# Designing a nanobody against a helix-turn-helix domain

A phenylalanine stands out from a helix on our target, beside a set of arginine-bearing strands. The target is a helix-turn-helix type 11 domain-containing protein from unclassified Candidatus Bathyarchaeota, and the binder is a nanobody. Every structure and binding effect described here is predicted by computation, not measured.

Target sequence: MSTAKLKKDVLKHLQAKPLSLAELAVVMGLKEKRVFRLLRSLFEGSEIAPLRGPDGARKYRTTTEEEKEAAKKAKEGDEEIDDDEDDEEDE

Starting nanobody: QVQLQESGGGLVQAGGSLRLSCAASGSISRGSIAGWYRQAPGKQRELVAVIFIAGPFQADSVKGRFTISRDNAKNTVYLQMDSLRPEDTAVYYCNAEDFDDDDASYWGQGTQVTVSS

Co-folded model of the target and the binder:
Amino acid sequence: MSTAKLKKDVLKHLQAKPLSLAELAVVMGLKEKRVFRLLRSLFEGSEIAPLRGPDGARKYRTTTEEEKEAAKKAKEGDEEIDDDEDDEEDE
Amino acid sequence: QVQLQESGGGLVQAGGSLRLSCAASGSISRGSIAGWYRQAPGKQRELVAVIFIAGPFQADSVKGRFTISRDNAKNTVYLQMDSLRPEDTAVYYCNAEDFDDDDASYWGQGTQVTVSS
Repeated sequence: MSTAKLKKDVLKHLQAKPLSLAELAVVMGLKEKRVFRLLRSLFEGSEIAPLRGPDGARKYRTTTEEEKEAAKKAKEGDEEIDDDEDDEEDE
Repeated sequence: QVQLQESGGGLVQAGGSLRLSCAASGSISRGSIAGWYRQAPGKQRELVAVIFIAGPFQADSVKGRFTISRDNAKNTVYLQMDSLRPEDTAVYYCNAEDFDDDDASYWGQGTQVTVSS
């Protein structure tokens, strides 16, 4: 089964509500290691983000359009500016 | 191991402003997730704002009034709180996490913010 299809399935499940790694693994019928690699790839692509529930468990949510826009701007800035360290120091 | 220390809380009149600071004693990578949560008496802890490589995000209840930012050179995350309301009264907690280790969640001890009417 393709990684692209599995990523779409992860997003579909998370769109309904935030889920933990264990919960995602169960609903997808996959091992937690495999699901985590999908989540990591989605996180690097700014498609998901973690959050802490009231019980302290990490869950994952889909990102908002505002978050995706901010990530796109940050990526363009990195591409345009070799010295992104300046942002850390200059303000 | 990361240790977090909040400061800047206190008592303020409604309509006033406060700036919370969260200083980290360990290295916080550029890709780390940092945020602010708050807990009012008798309520569950709730997300206020987070910041990560995708930029800042604020909860709807504080959008336009609170601004999260970070200074990576100083290893510090800030929460600027403007137009404060009595319902913002809570203990505010700083949080930092590494995505790759979901057991590595670091919290400060909290700082009290009290907004008088």

Numbering runs sequentially along each chain, with no antibody scheme. The phenylalanine is target F43, and at the outset binder I33 (CDR1), F52 (CDR2) and F99 (CDR3) surround it. Acidic CDR3 residues meet target R40, R52 and R58. Each design alters the template, meaning the best binder so far, and is compared with it.

## 1. A54Y

As a result of A54Y, predicted affinity holds about level. In CDR2, the alanine only grazes target S46, E67, A70 and A71, while the tyrosine rests against A71. This spot seems to have room for a ring but little reward for one. The template is unchanged.

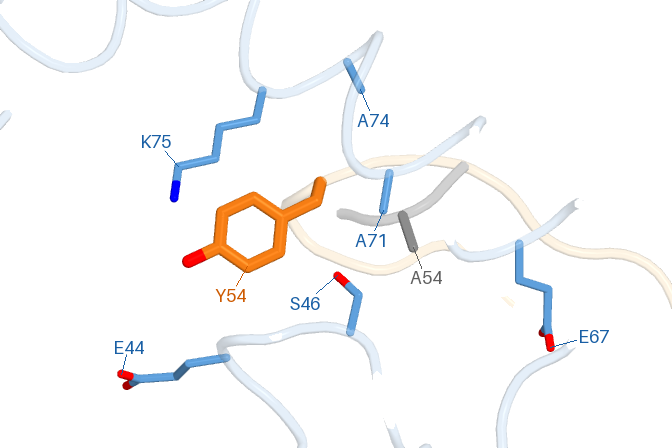
A54Y near target S46, E67 and A71, with the old side chain gray, the new one orange and target residues blue. These views use one predicted model apiece and draw its polar contacts as dashes; the text counts only contacts that most of the models share.

## 2. I53Q and D100E

The I53Q/D100E variant should bind more tightly than the template. In CDR2, I53 hardly reaches target A74, whereas glutamine hydrogen-bonds to target S46 and the backbone of F43. In CDR3, E100 keeps the aspartate's packing and salt bridge with target R40. The new hydrogen bonds are a plausible cause, though neither change is tested alone. Both enter the template.

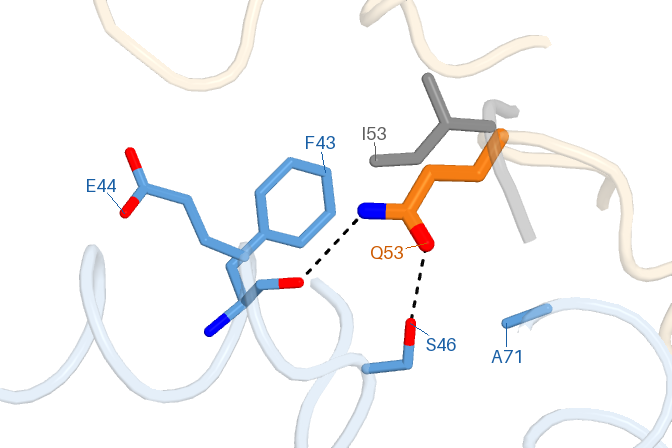
I53Q beside target F43, E44 and S46.

## 3. F52H and F99N

With F52H and F99N, modelled affinity falls sharply, and the binder cannot be placed reliably. In the template, binder F52 lies against target F43, A49 and T63. Binder F99 nestles among target F36, L39, R40, F43, P50 and Y60, its backbone hydrogen-bonded to R58. Smaller, more polar side chains probably serve these largely hydrophobic surfaces poorly. Both changes are discarded.

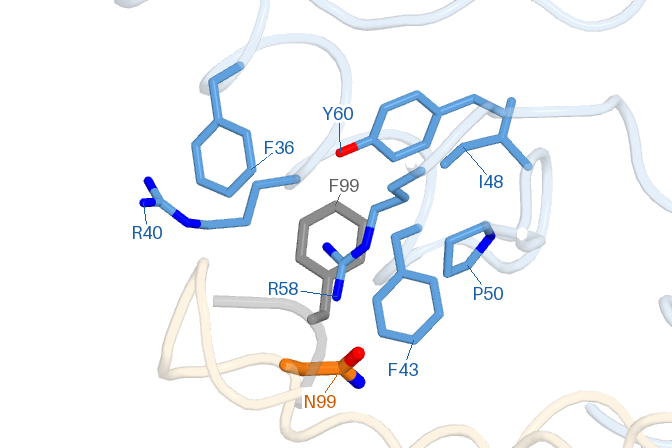
F99N laid onto the earlier pose, among target F36, F43, P50 and Y60.

## 4. F99I

As a result of F99I alone, predicted affinity decreases steeply, again without a trustworthy pose. Isoleucine is hydrophobic, but it is short and branched where phenylalanine is broad and flat. The pocket lined by target F36, F43 and Y60 therefore appears to demand shape as well as hydrophobicity. The template keeps F99.

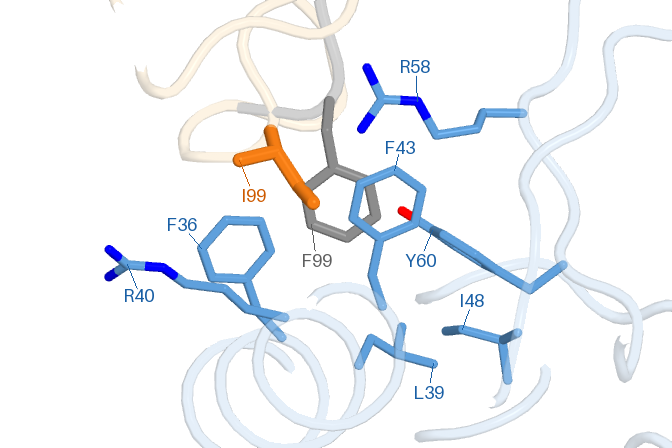
F99I among target F36, L39, F43 and Y60.

## 5. F52W

The F52W variant is expected to bind more tightly than the template. Tryptophan retains the contacts with target F43, A49 and T63, extends to S46 and E67, and hydrogen-bonds to E67. Neighbouring binder Q53 also settles against F43. The larger ring likely fills this surface better, and its NH offers a donor that phenylalanine lacks. W52 is carried forward.

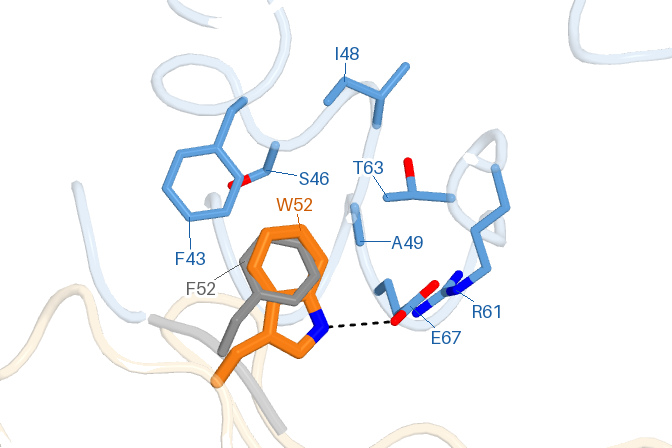
F52W with target F43, S46, A49, T63 and E67.

## 6. G31L

G31L modifies CDR1, and predicted affinity rises. The glycine just brushes target F43, the leucine has no lasting target contact, and binder D102 loses its packing against target R58. The contacts do not explain the gain, although replacing a flexible glycine might steady the loop. L31 joins the template.

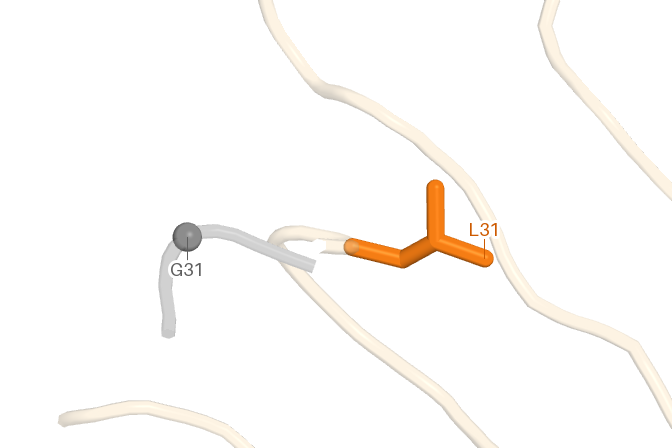
G31L, with the old binder laid onto the new pose and no target residue close enough to draw.

## 7. S105P

As a result of S105P, computed affinity increases. This CDR3 serine scarcely meets target R52, whereas the proline ring sits against it. Binder D102 regains packing with target R58 but gives up salt bridges to R52 and R58. An arginine offers a flat group and a carbon stem as well as a charge, so close packing, perhaps with a stiffer loop, may outweigh those losses. P105 is kept.

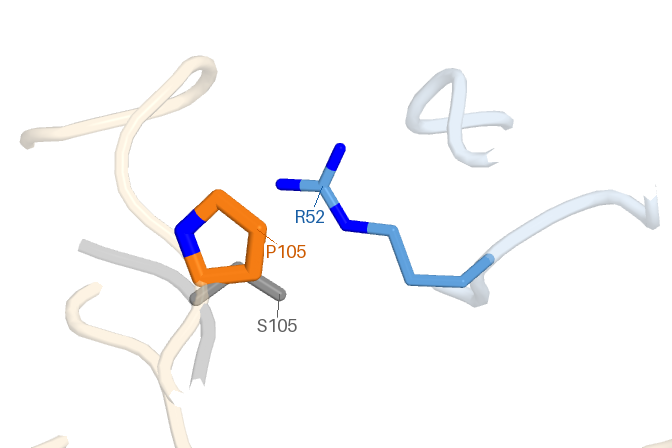
S105P beside target R52.

## 8. D98R

The D98R variant should bind less tightly than the template. This CDR3 position hydrogen-bonds to target R58 through its backbone, and that bond survives. However, binder E100 loses its salt bridge to target R40. Turning a negative charge positive near several target arginines is a likely cause. D98 stays.

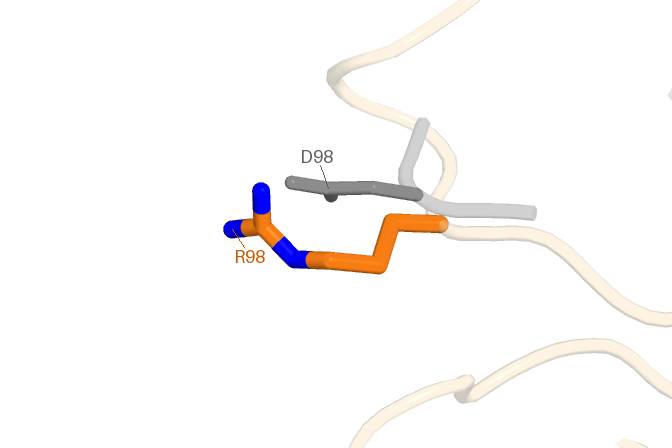
D98R, with no target residue close enough to draw.

## 9. A54G

When A54G is introduced, predicted affinity holds steady. The alanine now leans on target E67, while glycine only skims E67, A70 and A71. Since tyrosine is also neutral here, this side chain seems to contribute little. The template retains alanine.

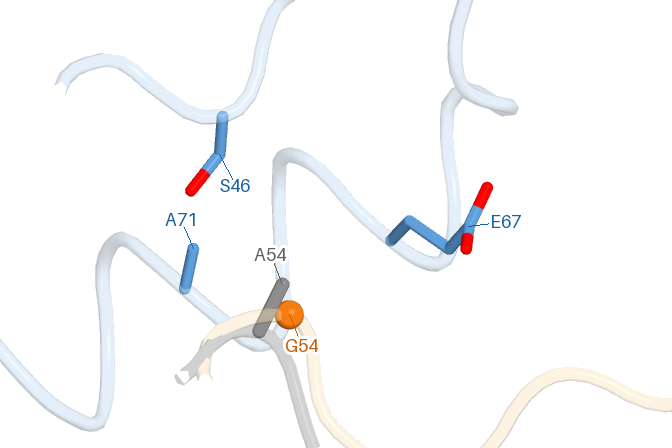
A54G near target S46, E67 and A71.

## 10. E97W and F99Y

As a result of E97W and F99Y, predicted affinity drops heavily, and no dependable pose emerges. In the template, CDR3 residue E97 rests on target R52 and forms salt bridges with R52 and R58, which tryptophan cannot do. Tyrosine adds a hydroxyl to the ring that occupies the hydrophobic pocket. Either change could be responsible, and neither is kept.

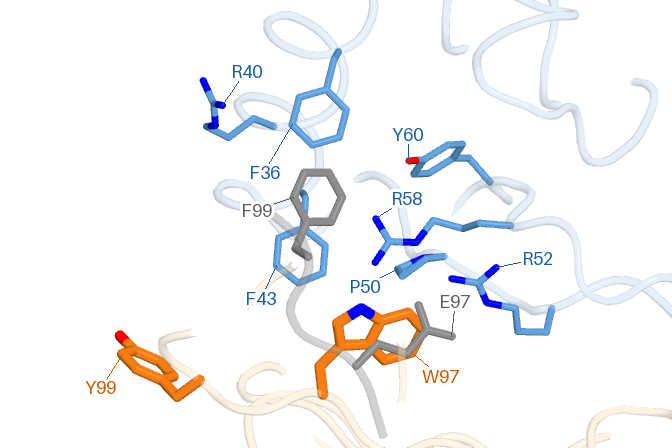
F99Y and E97W laid onto the earlier pose, with target F36, F43, R52, R58 and Y60.

## 11. P56F and F57Y

The P56F/F57Y variant should bind about as well as the template. In CDR2, position 56 stays at the fringe of target E67. Binder F57 lies against target R61, T64 and E67; tyrosine keeps R61 and E67, trades T64 for A49 and T63, and hydrogen-bonds to R61. Meanwhile, binder W52 exchanges its hydrogen bond to E67 for one to the target's F43 backbone. Gains and losses may cancel, and the template stands.

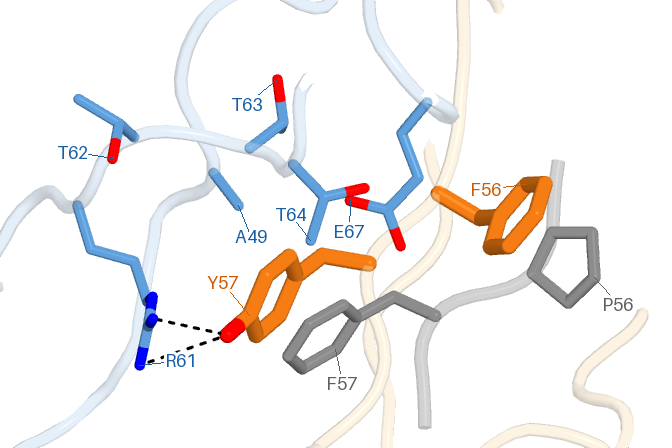
F57Y and P56F near target A49, R61, T63, T64 and E67.

## 12. F57V and P105Y

With F57V and P105Y, modelled affinity falls a long way. Valine reaches target E67 but no longer R61 or T64. Y105 still meets target R52, yet framework Y37 of the binder loses its packing and hydrogen bond there, and binder Q44 leaves target P54. Losing the ring at 57 and adding bulk at 105 could each contribute. The pair is dropped.

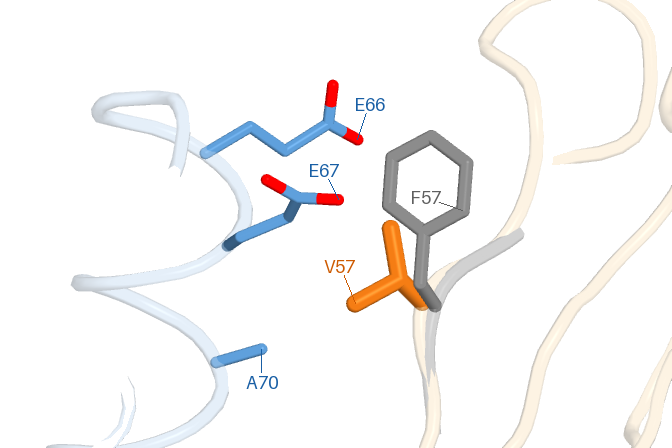
F57V near target E66, E67 and A70, with the old binder laid onto the new pose.

## 13. S32I and F57K

As a result of S32I and F57K, predicted affinity decreases greatly. In CDR1, S32 rests against target F43, while isoleucine finds no stable contact. Lysine at 57, like valine, touches only target E67, and forms no salt bridge despite its charge. Binder Y37 again loses target R52, here with P105 intact. This suggests that the ring at 57 helps seat the whole binder, though S32I may share the blame. Neither change is retained.

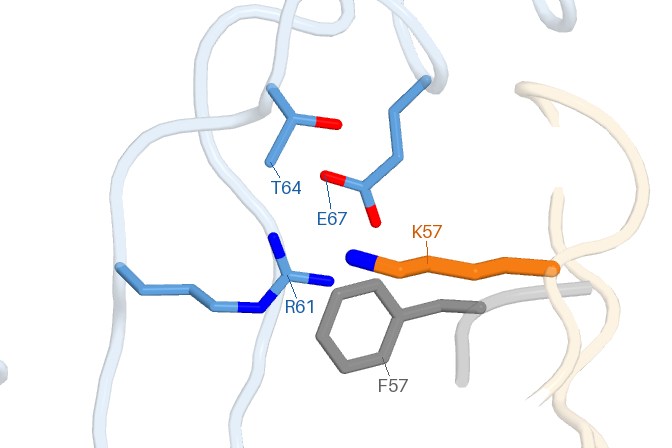
F57K with target R61, T64 and E67.

## 14. P56I

The P56I variant is predicted to bind less tightly than the template. Both side chains make only glancing contact with target E67, but binder W52 loses E67 and binder Q53 loses its hydrogen bond to the target's F43 backbone. The effect looks indirect, perhaps through the shape of CDR2. Proline is not indispensable, since design 11 tolerates phenylalanine alongside F57Y, but it stays in the template.

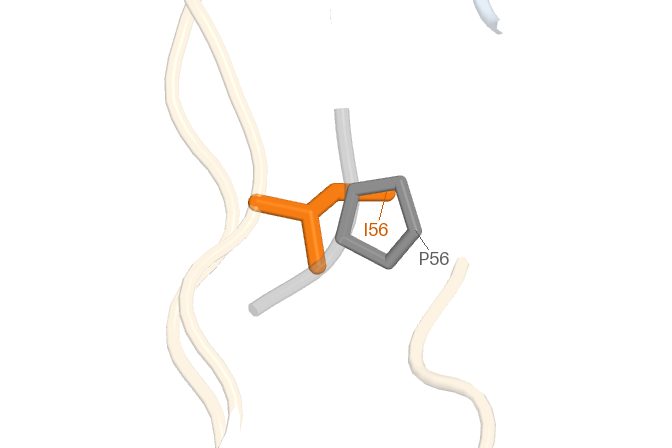
P56I, with no target residue near enough to be shown.

## 15. D101Q and D102P

D101Q and D102P modify CDR3, and computed affinity rises. Position 101 remains marginal to target R58. P102 preserves the aspartate's backbone hydrogen bond to target R52 and its packing against R58, while binder Q53 loses a hydrogen bond to the target's E44 backbone. No new contact accounts for the gain. Proline may hold the loop in shape, or shedding unpaired charges may help. Both changes enter the template.

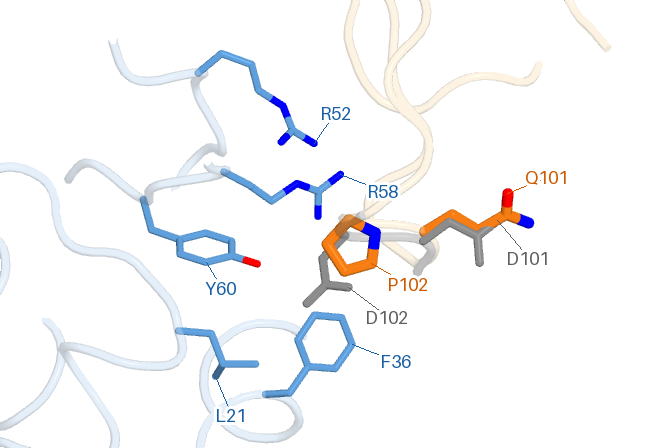
D102P and D101Q near target R52, R58 and Y60.

## 16. Q53L and P105L

As a result of Q53L and P105L, predicted affinity decreases markedly. Leucine at 53 touches target F43 but cannot make glutamine's side-chain hydrogen bonds. L105 still contacts target R52, yet in the binder's framework Y37 loses R52 and L47 loses target L51. The loss at Y37 echoes design 12, which also replaces P105, but the two changes cannot be separated here. Both are set aside.

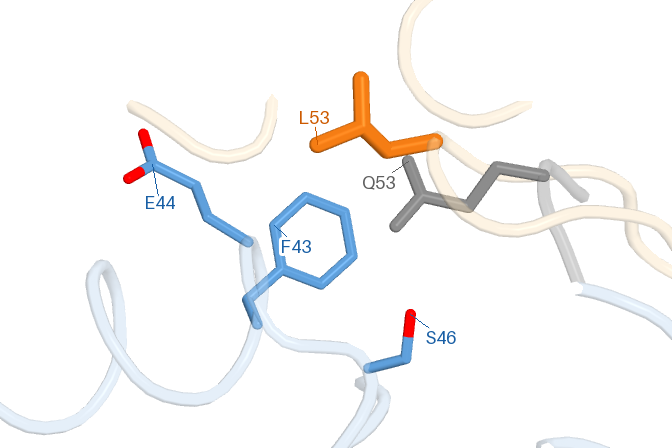
Q53L beside target F43, E44 and S46.

## 17. S32R and I33P

The S32R/I33P variant should bind more weakly than the template. In CDR1, R32 keeps contact with target F43 and adds a salt bridge to E44, while P33 still meets target P50. Farther away, binder L47, W52 and E100 lose packing against target L51, E67 and R40, respectively. The new salt bridge apparently fails to offset a looser fit elsewhere. The template is unchanged.

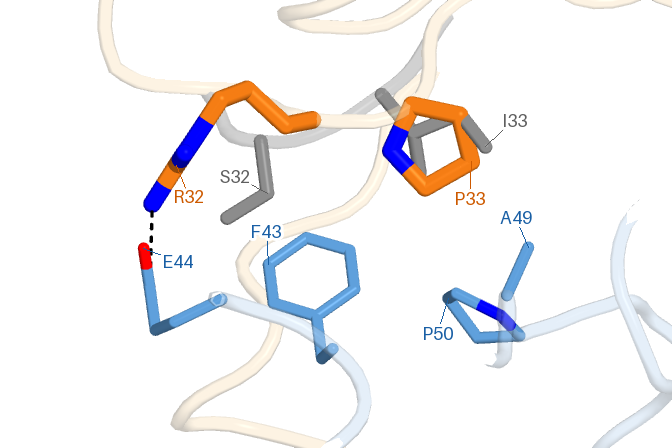
S32R and I33P with target F43, E44 and P50.

## 18. Q53W

With Q53W, predicted affinity holds about steady. The hydrogen bonds to target S46 and the F43 backbone give way to broad packing across F43, E44, S46, A71 and K75. Extensive surface contact can apparently stand in for polar bonds here, so their loss need not explain design 16. The template keeps glutamine.

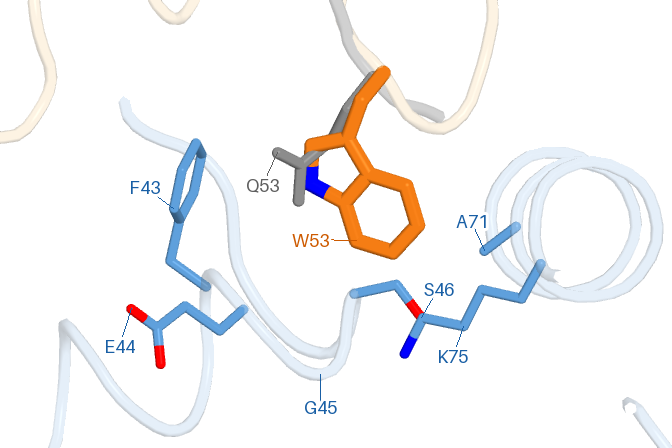
Q53W among target F43, E44, S46, A71 and K75.

## What the target wants from a binder

The best binder overall is design 15, which carries G31L, F52W, I53Q, D100E, D101Q, D102P and S105P. It is predicted to bind far better than the starting nanobody, with a confidently modelled interface.

Final nanobody: QVQLQESGGGLVQAGGSLRLSCAASGSISRLSIAGWYRQAPGKQRELVAVIWQAGPFQADSVKGRFTISRDNAKNTVYLQMDSLRPEDTAVYYCNAEDFEQPDAPYWGQGTQVTVSS

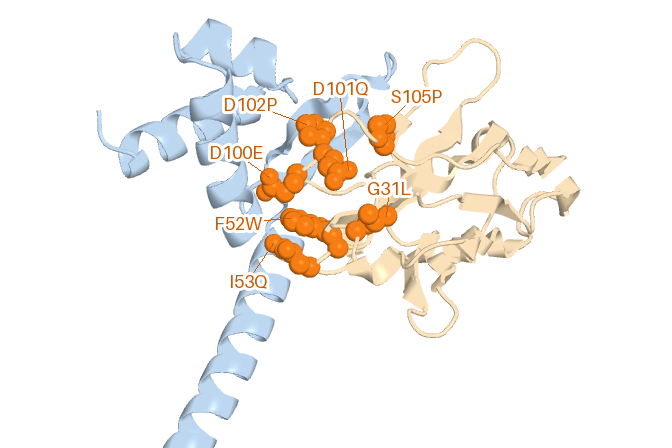
The final complex, with the target pale blue, the binder pale orange and side chains that differ from the start as orange spheres.

The predictions favor an aromatic core around target F43. Binder position 99 needs phenylalanine among the residues tried, and 52 does best with tryptophan. Position 57 appears to want a ring against target R61 and E67. Position 53 accepts glutamine's hydrogen bonds or tryptophan's breadth, while 54 is permissive.

Around the target's arginines, the predictions favor keeping binder E97 paired with R52 and R58, an acid at 100 for R40, and aspartate at 98. They also favor proline at 105, the Q101/P102 pair and, for unclear reasons, leucine at 31.

The models argue against replacing F99, reversing the charge at 98 or putting isoleucine at 56. With less certainty, because the changes come in pairs, they discourage removing the ring at 57, enlarging 105 or altering S32 and I33. Finally, avoid disturbing binder framework residues Y37, Q44 and L47, whose contacts with target R52, P54 and L51 slip in several designs predicted to be weaker.